The target is the DUF1292 domain-containing protein from Bacillales, possibly a single domain of it.

Target sequence: MNETYRETSGLTEAFGPDLILEDERGHEEHYRVVTEMEIDQQHYAVLRLHGDPDEEAFLFRVVPDGDGFIVEDVEDDDEWERAAEVYRQIVCRH

Starting nanobody, numbered sequentially along the chain: QVQLVESGGGLVQAGGSLRLSCAVSGRTVSSLSMGWFRQAPGKEREFVAGITAGRRIKYVADSAKGRFTISRDNAKNSVYLQMDSLKPEDTALYYCAARSGPEYYLGTSPEGYDYWGQGTQVTVSS

Folding the sequences together gives this model.
């Protein structure tokens, strides 16, 4: 089983590292893409709430679509845990 | 059939503010990834700001950062562009655009969007 991964930057290069998620009441939360990684040809982005190191990481699957991207929640628990483990390895190596 | 109707354009002095509205019919606005684009005379249509379907992931062009804010109001089935600190170079015809489908689409090219409004004119005087 190959656990090959690489760090990438496709979403960050296209849109910068800062993304805003707005809740239903109009409150804006500012997130930063802290890591992008490719695992078995699947691209993931890890986001954290800007300025809050205690928040859990937010994980999206990133899929190229023409000149843009589709961003997807990772709802499968096994996929999520595998991606999270790779992220932890990346953080540990730095 | 998805229809987009922009409103709120007008003439404003530099440093002023305007709020553009995009009324959506035919679909629930939360099921559309939406963008604002603008076109000045003699120039190509350029991206201004976007907001995804579902989750409200928002992103803005560098030229608009800190000045323009996109938002979505599901109850009014509308998308807005709040424009502050307007400059003469913001003068353009402003278009609302939408991409059908529930995916969280992020894109800055007009080709990624399926539906377009007719535009609303914004003119910023010195």
């Amino acid at each position: 089983m190959n656990e090959t991964y690489r760090e990438t930057s496709g979403l960050t290069e296209a849109f910068g590292p800062d993304l805003i998620l707005e809740d239903e009441r109009g409150h804006e939360e500012h997130y930063r893409v802290v890591t992008e990684m490719e695992i078995d040809q699947q691209h993931y982005a890890v986001l954290r709430l800007h300025g809050d190191p205690d928040e859990e990481a937010f994980l999206f699957r990133v899929v190229p679509d023409g000149d843009g991207f589709i961003v997807e929640d990772v709802e499968d628990d096994d996929e999520w845990e595998r991606a999270a483990e790779v992220y932890r390895q990346i953080v540990c190596r730095h | 059939q998805v229809q987009l109707v922009e409103s709120g354009g007008g003439l404003v002095q530099a440093g002023g503010s305007l709020r553009l509205s995009c009324a959506v019919s035919g679909r629930t606005v939360s099921s559309l990834s939406m963008g604002w684009f603008r076109q000045a005379p003699g120039k190509e249509r350029e991206f201004v700001a976007g907001i995804t379907a579902g989750r409200r992931i928002k992103y803005v062009a560098d030229s608009a950062k800190g000045r323009f804010t996109i938002s979505r109001d599901n109850a009014k089935n509308s998308v807005y562009l709040q424009m502050d600190s307007l400059k003469p170079e913001d003068t353009a015809l402003y278009y609302c655009a939408a991409r059908s489908g529930p995916e969280y689409y992020l894109g800055t090219s007009p080709e990624g969007y399926d539906y377009w409004g007719q535009g609303t004119q914004v003119t910023v005087s010195s």

All structures and outcomes below were computed, so they are plausible predictions that no measurement has verified.

## Design 1: Y104V

Binder Y104, in CDR3, made a backbone hydrogen bond with target V71, lay against V71 and D73, and hydrogen-bonded to D73. The Y104V mutation left predicted affinity about the same. Valine kept both V71 interactions, suggesting that the lost D73 contacts were dispensable. The starting nanobody remained the template, the best design so far.

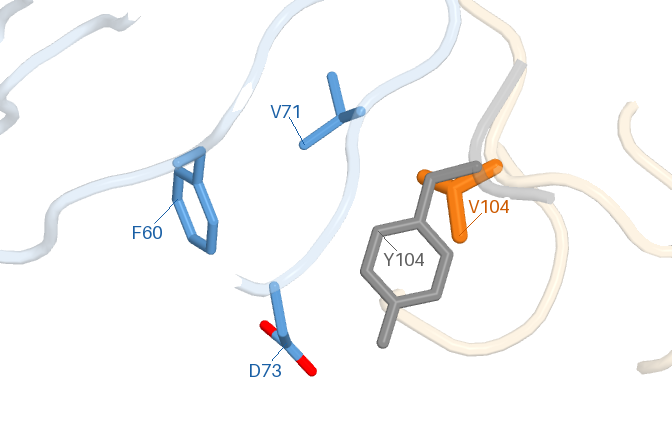
Y104V near target F60, V71 and D73, with the old side chain gray, the new one orange and target residues blue. Only one of the repeated predictions is pictured each time, with dashes for its possible hydrogen bonds; the description keeps to bonds found in a majority of the models.

## Design 2: Y104V + T108K

The same mutation was paired with a change at binder T108, which rested on target F15. Predicted affinity following Y104V + T108K turned out higher, and both entered the template. K108 kept the F15 contact and hydrogen-bonded to the backbone of target A14, while binder E111 no longer sat near the like-charged target D67. Since Y104V alone was neutral, lysine probably supplied the gain.

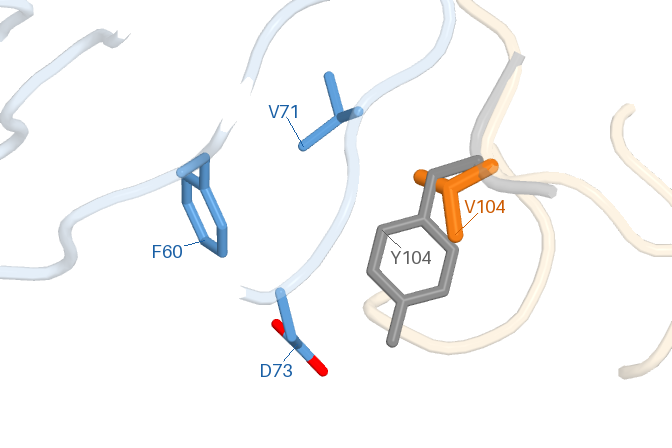
The Y104V site of this pair, with target F60, V71 and D73.

## Design 3: R55F + Y105L

Binder R55, in CDR2, touched target F58 and F60 and formed a salt bridge with D73, while binder Y105 touched target D65 and G68. Next to the template, the R55F + Y105L design was predicted to bind far worse. It could not be placed reliably on the target, and neither mutation could be singled out.

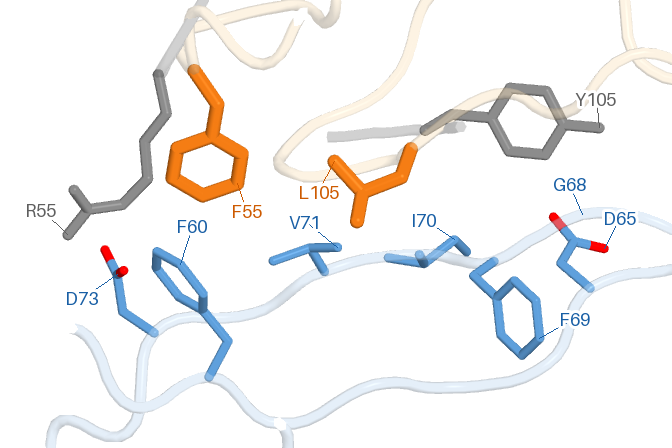
R55F + Y105L overlaid on the template's pose, near target F60, D65, G68 and D73.

## Design 4: Y105F

This mutation removed the hydroxyl from the binder ring lying against target D65 and G68. Were the binder to take on Y105F, little change in binding would be expected. Phenylalanine kept both contacts, so the ring apparently sufficed. The template retained tyrosine.

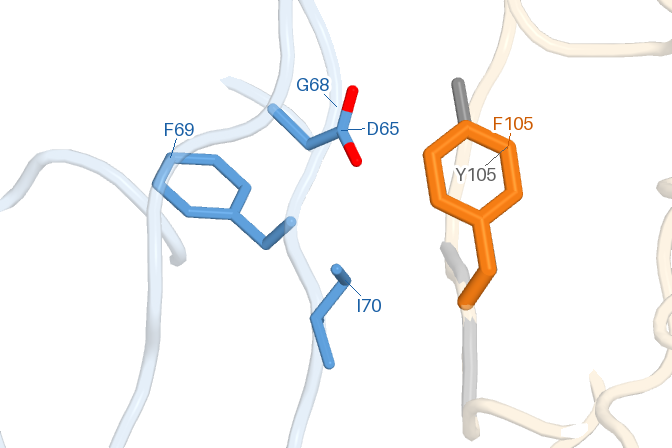
Y105F beside target D65, G68, F69 and I70.

## Design 5: V104Y + K108P

Binder V104 contacted target V71, and binder K108 engaged target A14 and F15. In the model, V104Y + K108P appeared to compromise binding severely. Y104 kept the V71 interactions, whereas P108 touched F15 and D67 but lost the A14 hydrogen bond. Tyrosine and valine had been interchangeable at 104, which pointed to proline, a rigid residue with no hydrogen-bond donor.

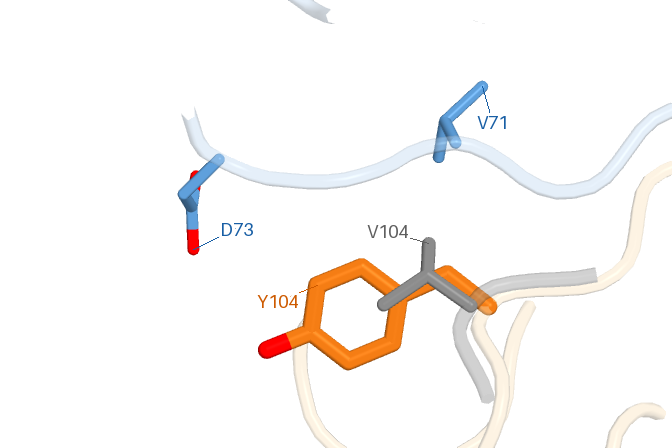
V104Y beside target V71 and D73.

## Design 6: G107R

Binder G107 only grazed target F15 and G68. The prediction marked G107R as probably a far worse binder. No dependable bound arrangement emerged, perhaps because the loop needed glycine's small size or backbone freedom.

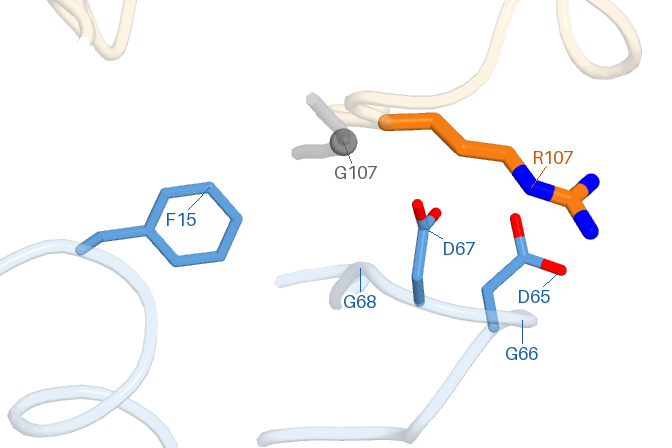
G107R near target F15 and D65 through G68.

## Design 7: I57Y + L106F

Binder I57 touched target L19 and L21. Binder L106 lay against target F15 and V71 and made a backbone hydrogen bond with F69. The I57Y + L106F mutations reduced predicted affinity. The old contacts survived and Y57 also reached target L47, so the contacts did not explain the loss.

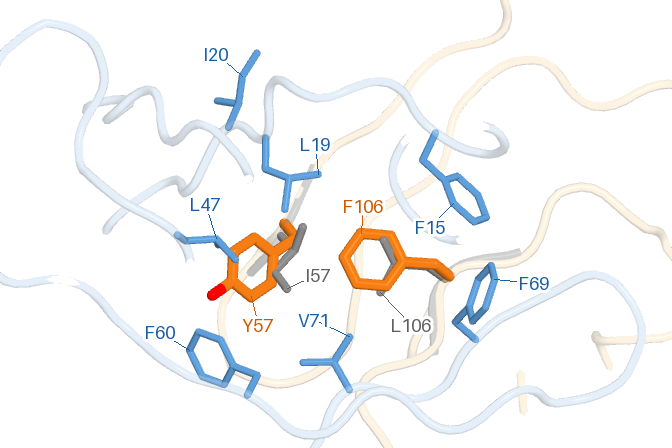
I57Y + L106F among target F15, L19, L47, F69 and V71.

## Design 8: G107L + S109K

Binder G107 lay at the edge of target F15 and G68, and binder S109 hydrogen-bonded to target D67. Computed affinity following G107L + S109K turned out far lower. The model gave no trustworthy complex. Losing glycine may have been enough, leaving the effect of S109K unknown.

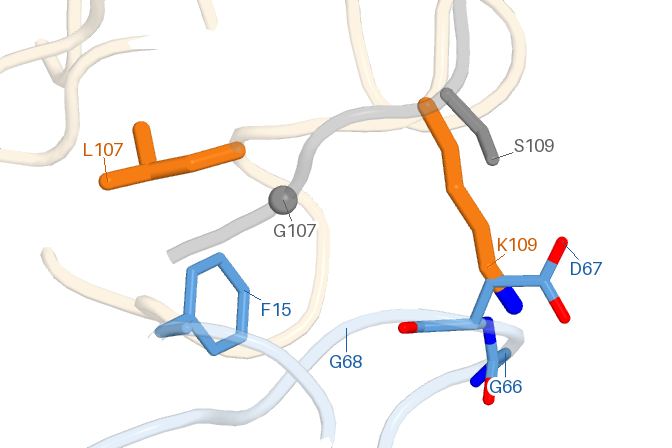
G107L + S109K superimposed on the template's pose, near target F15, D67 and G68.

## Design 9: G107Y

An aromatic ring replaced the binder glycine that skirted target F15 and G68. Compared with the template, the G107Y design was expected to bind far worse. Its placement was uncertain, which again suggested little tolerance for a side chain here.

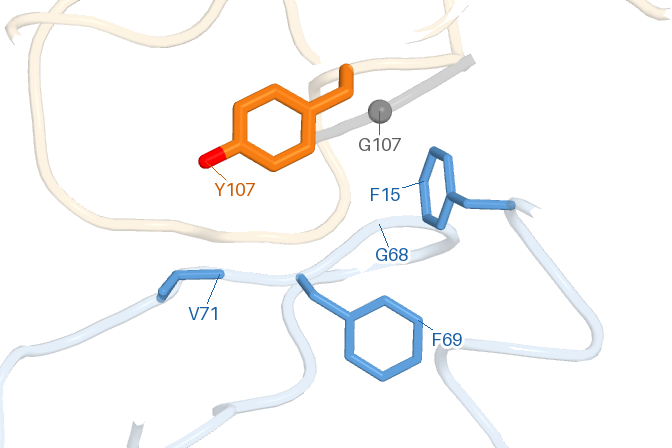
G107Y laid onto the template's pose, beside target F15, G68, F69 and V71.

## Design 10: E103A + K108W

Binder E103 touched target I70 and sat near the like-charged D65, while binder K108 contacted target A14 and F15. Adopting E103A + K108W would bring a large predicted loss of binding. No reliable complex was obtained. Any relief of repulsion was apparently outweighed, possibly by poorer packing on I70 or the loss of lysine's hydrogen bond.

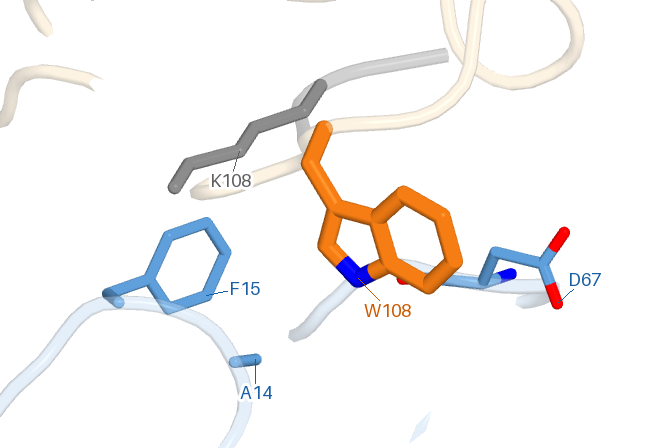
K108W beside target A14, F15 and D67.

## Design 11: K108F + S109V

Binder K108 and S109 hydrogen-bonded to target A14 and D67, respectively. As modelled, K108F + S109V appeared to weaken binding greatly. Both new residues touched D67 and F108 still met F15, but both hydrogen bonds were gone. Nonpolar contact was probably a poor substitute beside a backbone carbonyl and a carboxylate.

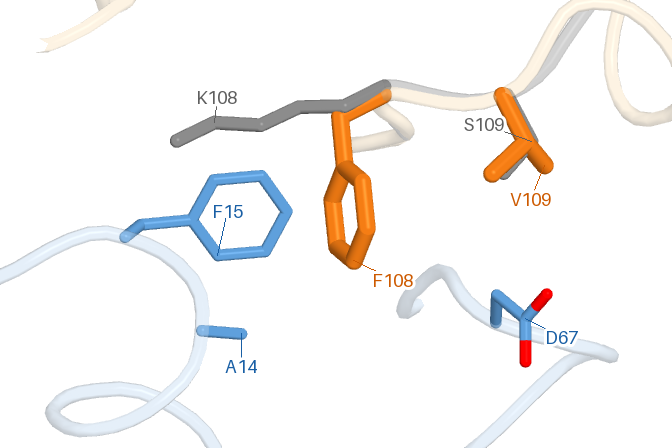
K108F + S109V with target A14, F15 and D67.

## Design 12: L106M

Binder L106 sat against target F15 and V71, its backbone bonded to F69. The computation marked L106M as probably a better binder, and the mutation joined the template. Methionine kept these interactions and also reached target L11 and L19. Its long, flexible chain likely fitted this hydrophobic patch better than branched leucine.

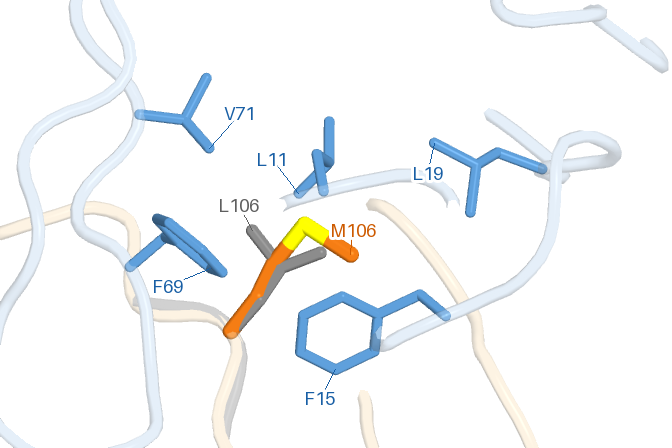
L106M among target L11, F15, L19, F69 and V71.

## Design 13: R55Y + R56W

Binder R55 touched target F58 and F60 and paired with D73. Binder R56 held target E22 through packing, a salt bridge and a backbone hydrogen bond. The R55Y + R56W mutations boosted predicted affinity, and both were carried forward.

Y55 lost F58 but lay against F60 and D73, hydrogen-bonding to the latter. W56 kept the backbone bond and spread across target E22, D23 and E24. Broad aromatic contact may have outweighed the lost salt bridges, though neither mutation was tested alone.

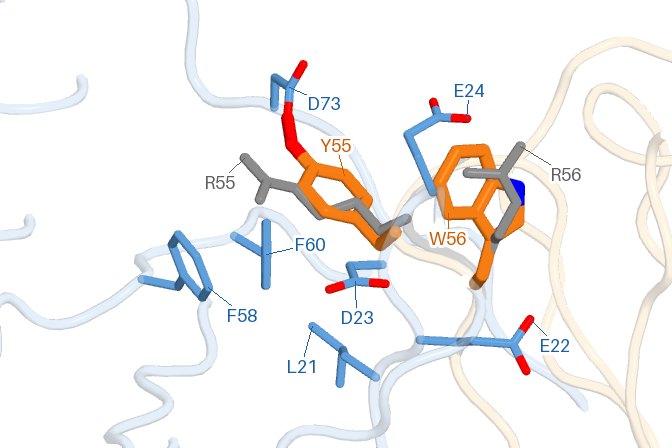
R55Y + R56W near target E22, D23, E24, F58, F60 and D73.

## Design 14: M106K

In this template, binder M106 touched target L11, F15 and V71 and bonded to the F69 backbone. Modelled affinity following M106K turned out far lower. No convincing complex emerged, plausibly because burying a charge among nonpolar residues is costly.

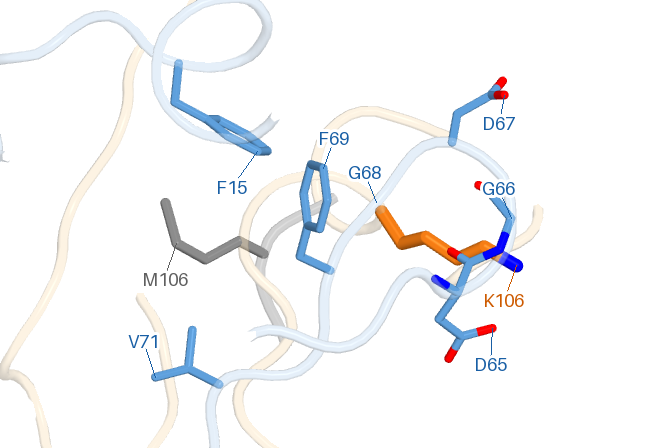
M106K overlaid on the template's pose, near target F15, F69 and V71.

## Design 15: R99K + Y105L

Binder R99 formed a salt bridge with target D65, on which binder Y105 also rested. Next to the template, the R99K + Y105L design was predicted to bind far worse. Its position on the target was unresolved. Both designs containing Y105L fared badly, hinting that the ring mattered, but each carried another mutation.

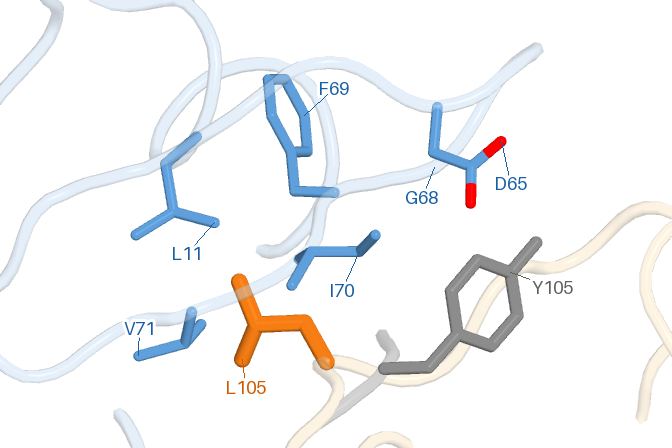
Y105L placed on the template's pose, near target D65, G68 and I70.

## Design 16: G107E

Binder G107 still made only glancing contact with target F15 and G68. Were the binder to take on G107E, the expected result would be a large loss of binding. No reliable placement was found. Basic, aromatic and acidic replacements had each failed alone, so size or backbone geometry was a likelier cause than charge.

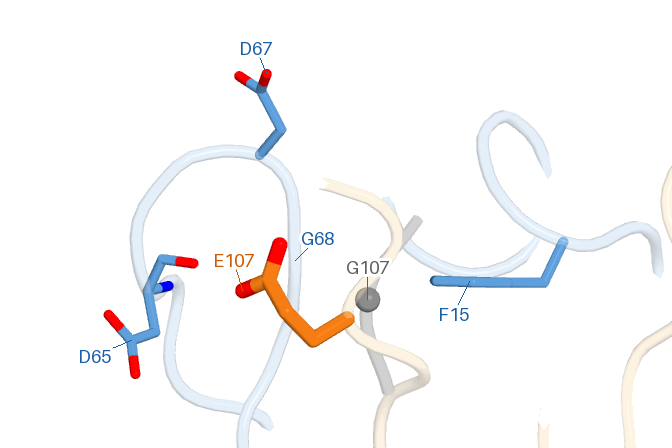
G107E superimposed on the template's pose, near target F15, D65, D67 and G68.

## What the predictions favor

The best design was design 13, which carried R55Y + R56W + Y104V + L106M + T108K and was predicted to bind far better than the starting nanobody.

Final sequence: QVQLVESGGGLVQAGGSLRLSCAVSGRTVSSLSMGWFRQAPGKEREFVAGITAGYWIKYVADSAKGRFTISRDNAKNSVYLQMDSLKPEDTALYYCAARSGPEVYMGKSPEGYDYWGQGTQVTVSS

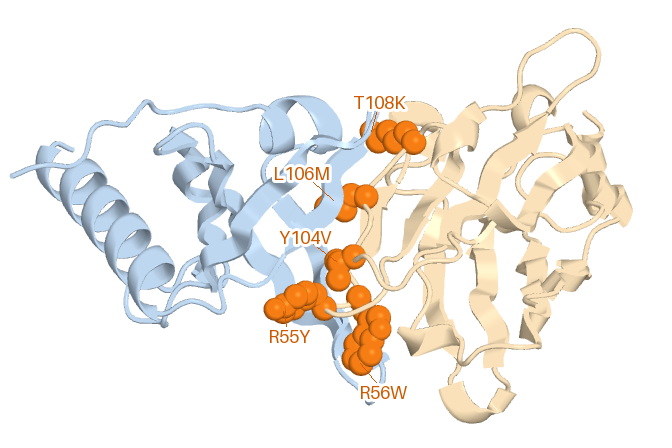
The final complex, with the target pale blue, the binder pale orange and the mutated side chains as orange spheres.

The predictions favor a binder anchored to the target's strands by backbone hydrogen bonds, from binder positions 56 and 58 to target E22 and I20, and from 104 and 106 to target V71 and F69. Salt bridges accompany these anchors, although their worth was not isolated: binder K58 and R72 pair with target E22, K58 also with E28, and binder R99 with target D65.

Among binder side chains, the predictions favor aromatics at 55 and 56 together, a flexible hydrophobic residue at 106, and lysine at 108 to lie on target F15 and reach the A14 backbone. Position 104 accepts valine or tyrosine, and 105 accepts tyrosine or phenylalanine. They disfavor replacing G107 or putting lysine at 106. On the weaker evidence of paired mutations, they also disfavor proline at 108, leucine at 105, aromatics at both 57 and 106, and trading the hydrogen bonds at 108 and 109 for nonpolar contact.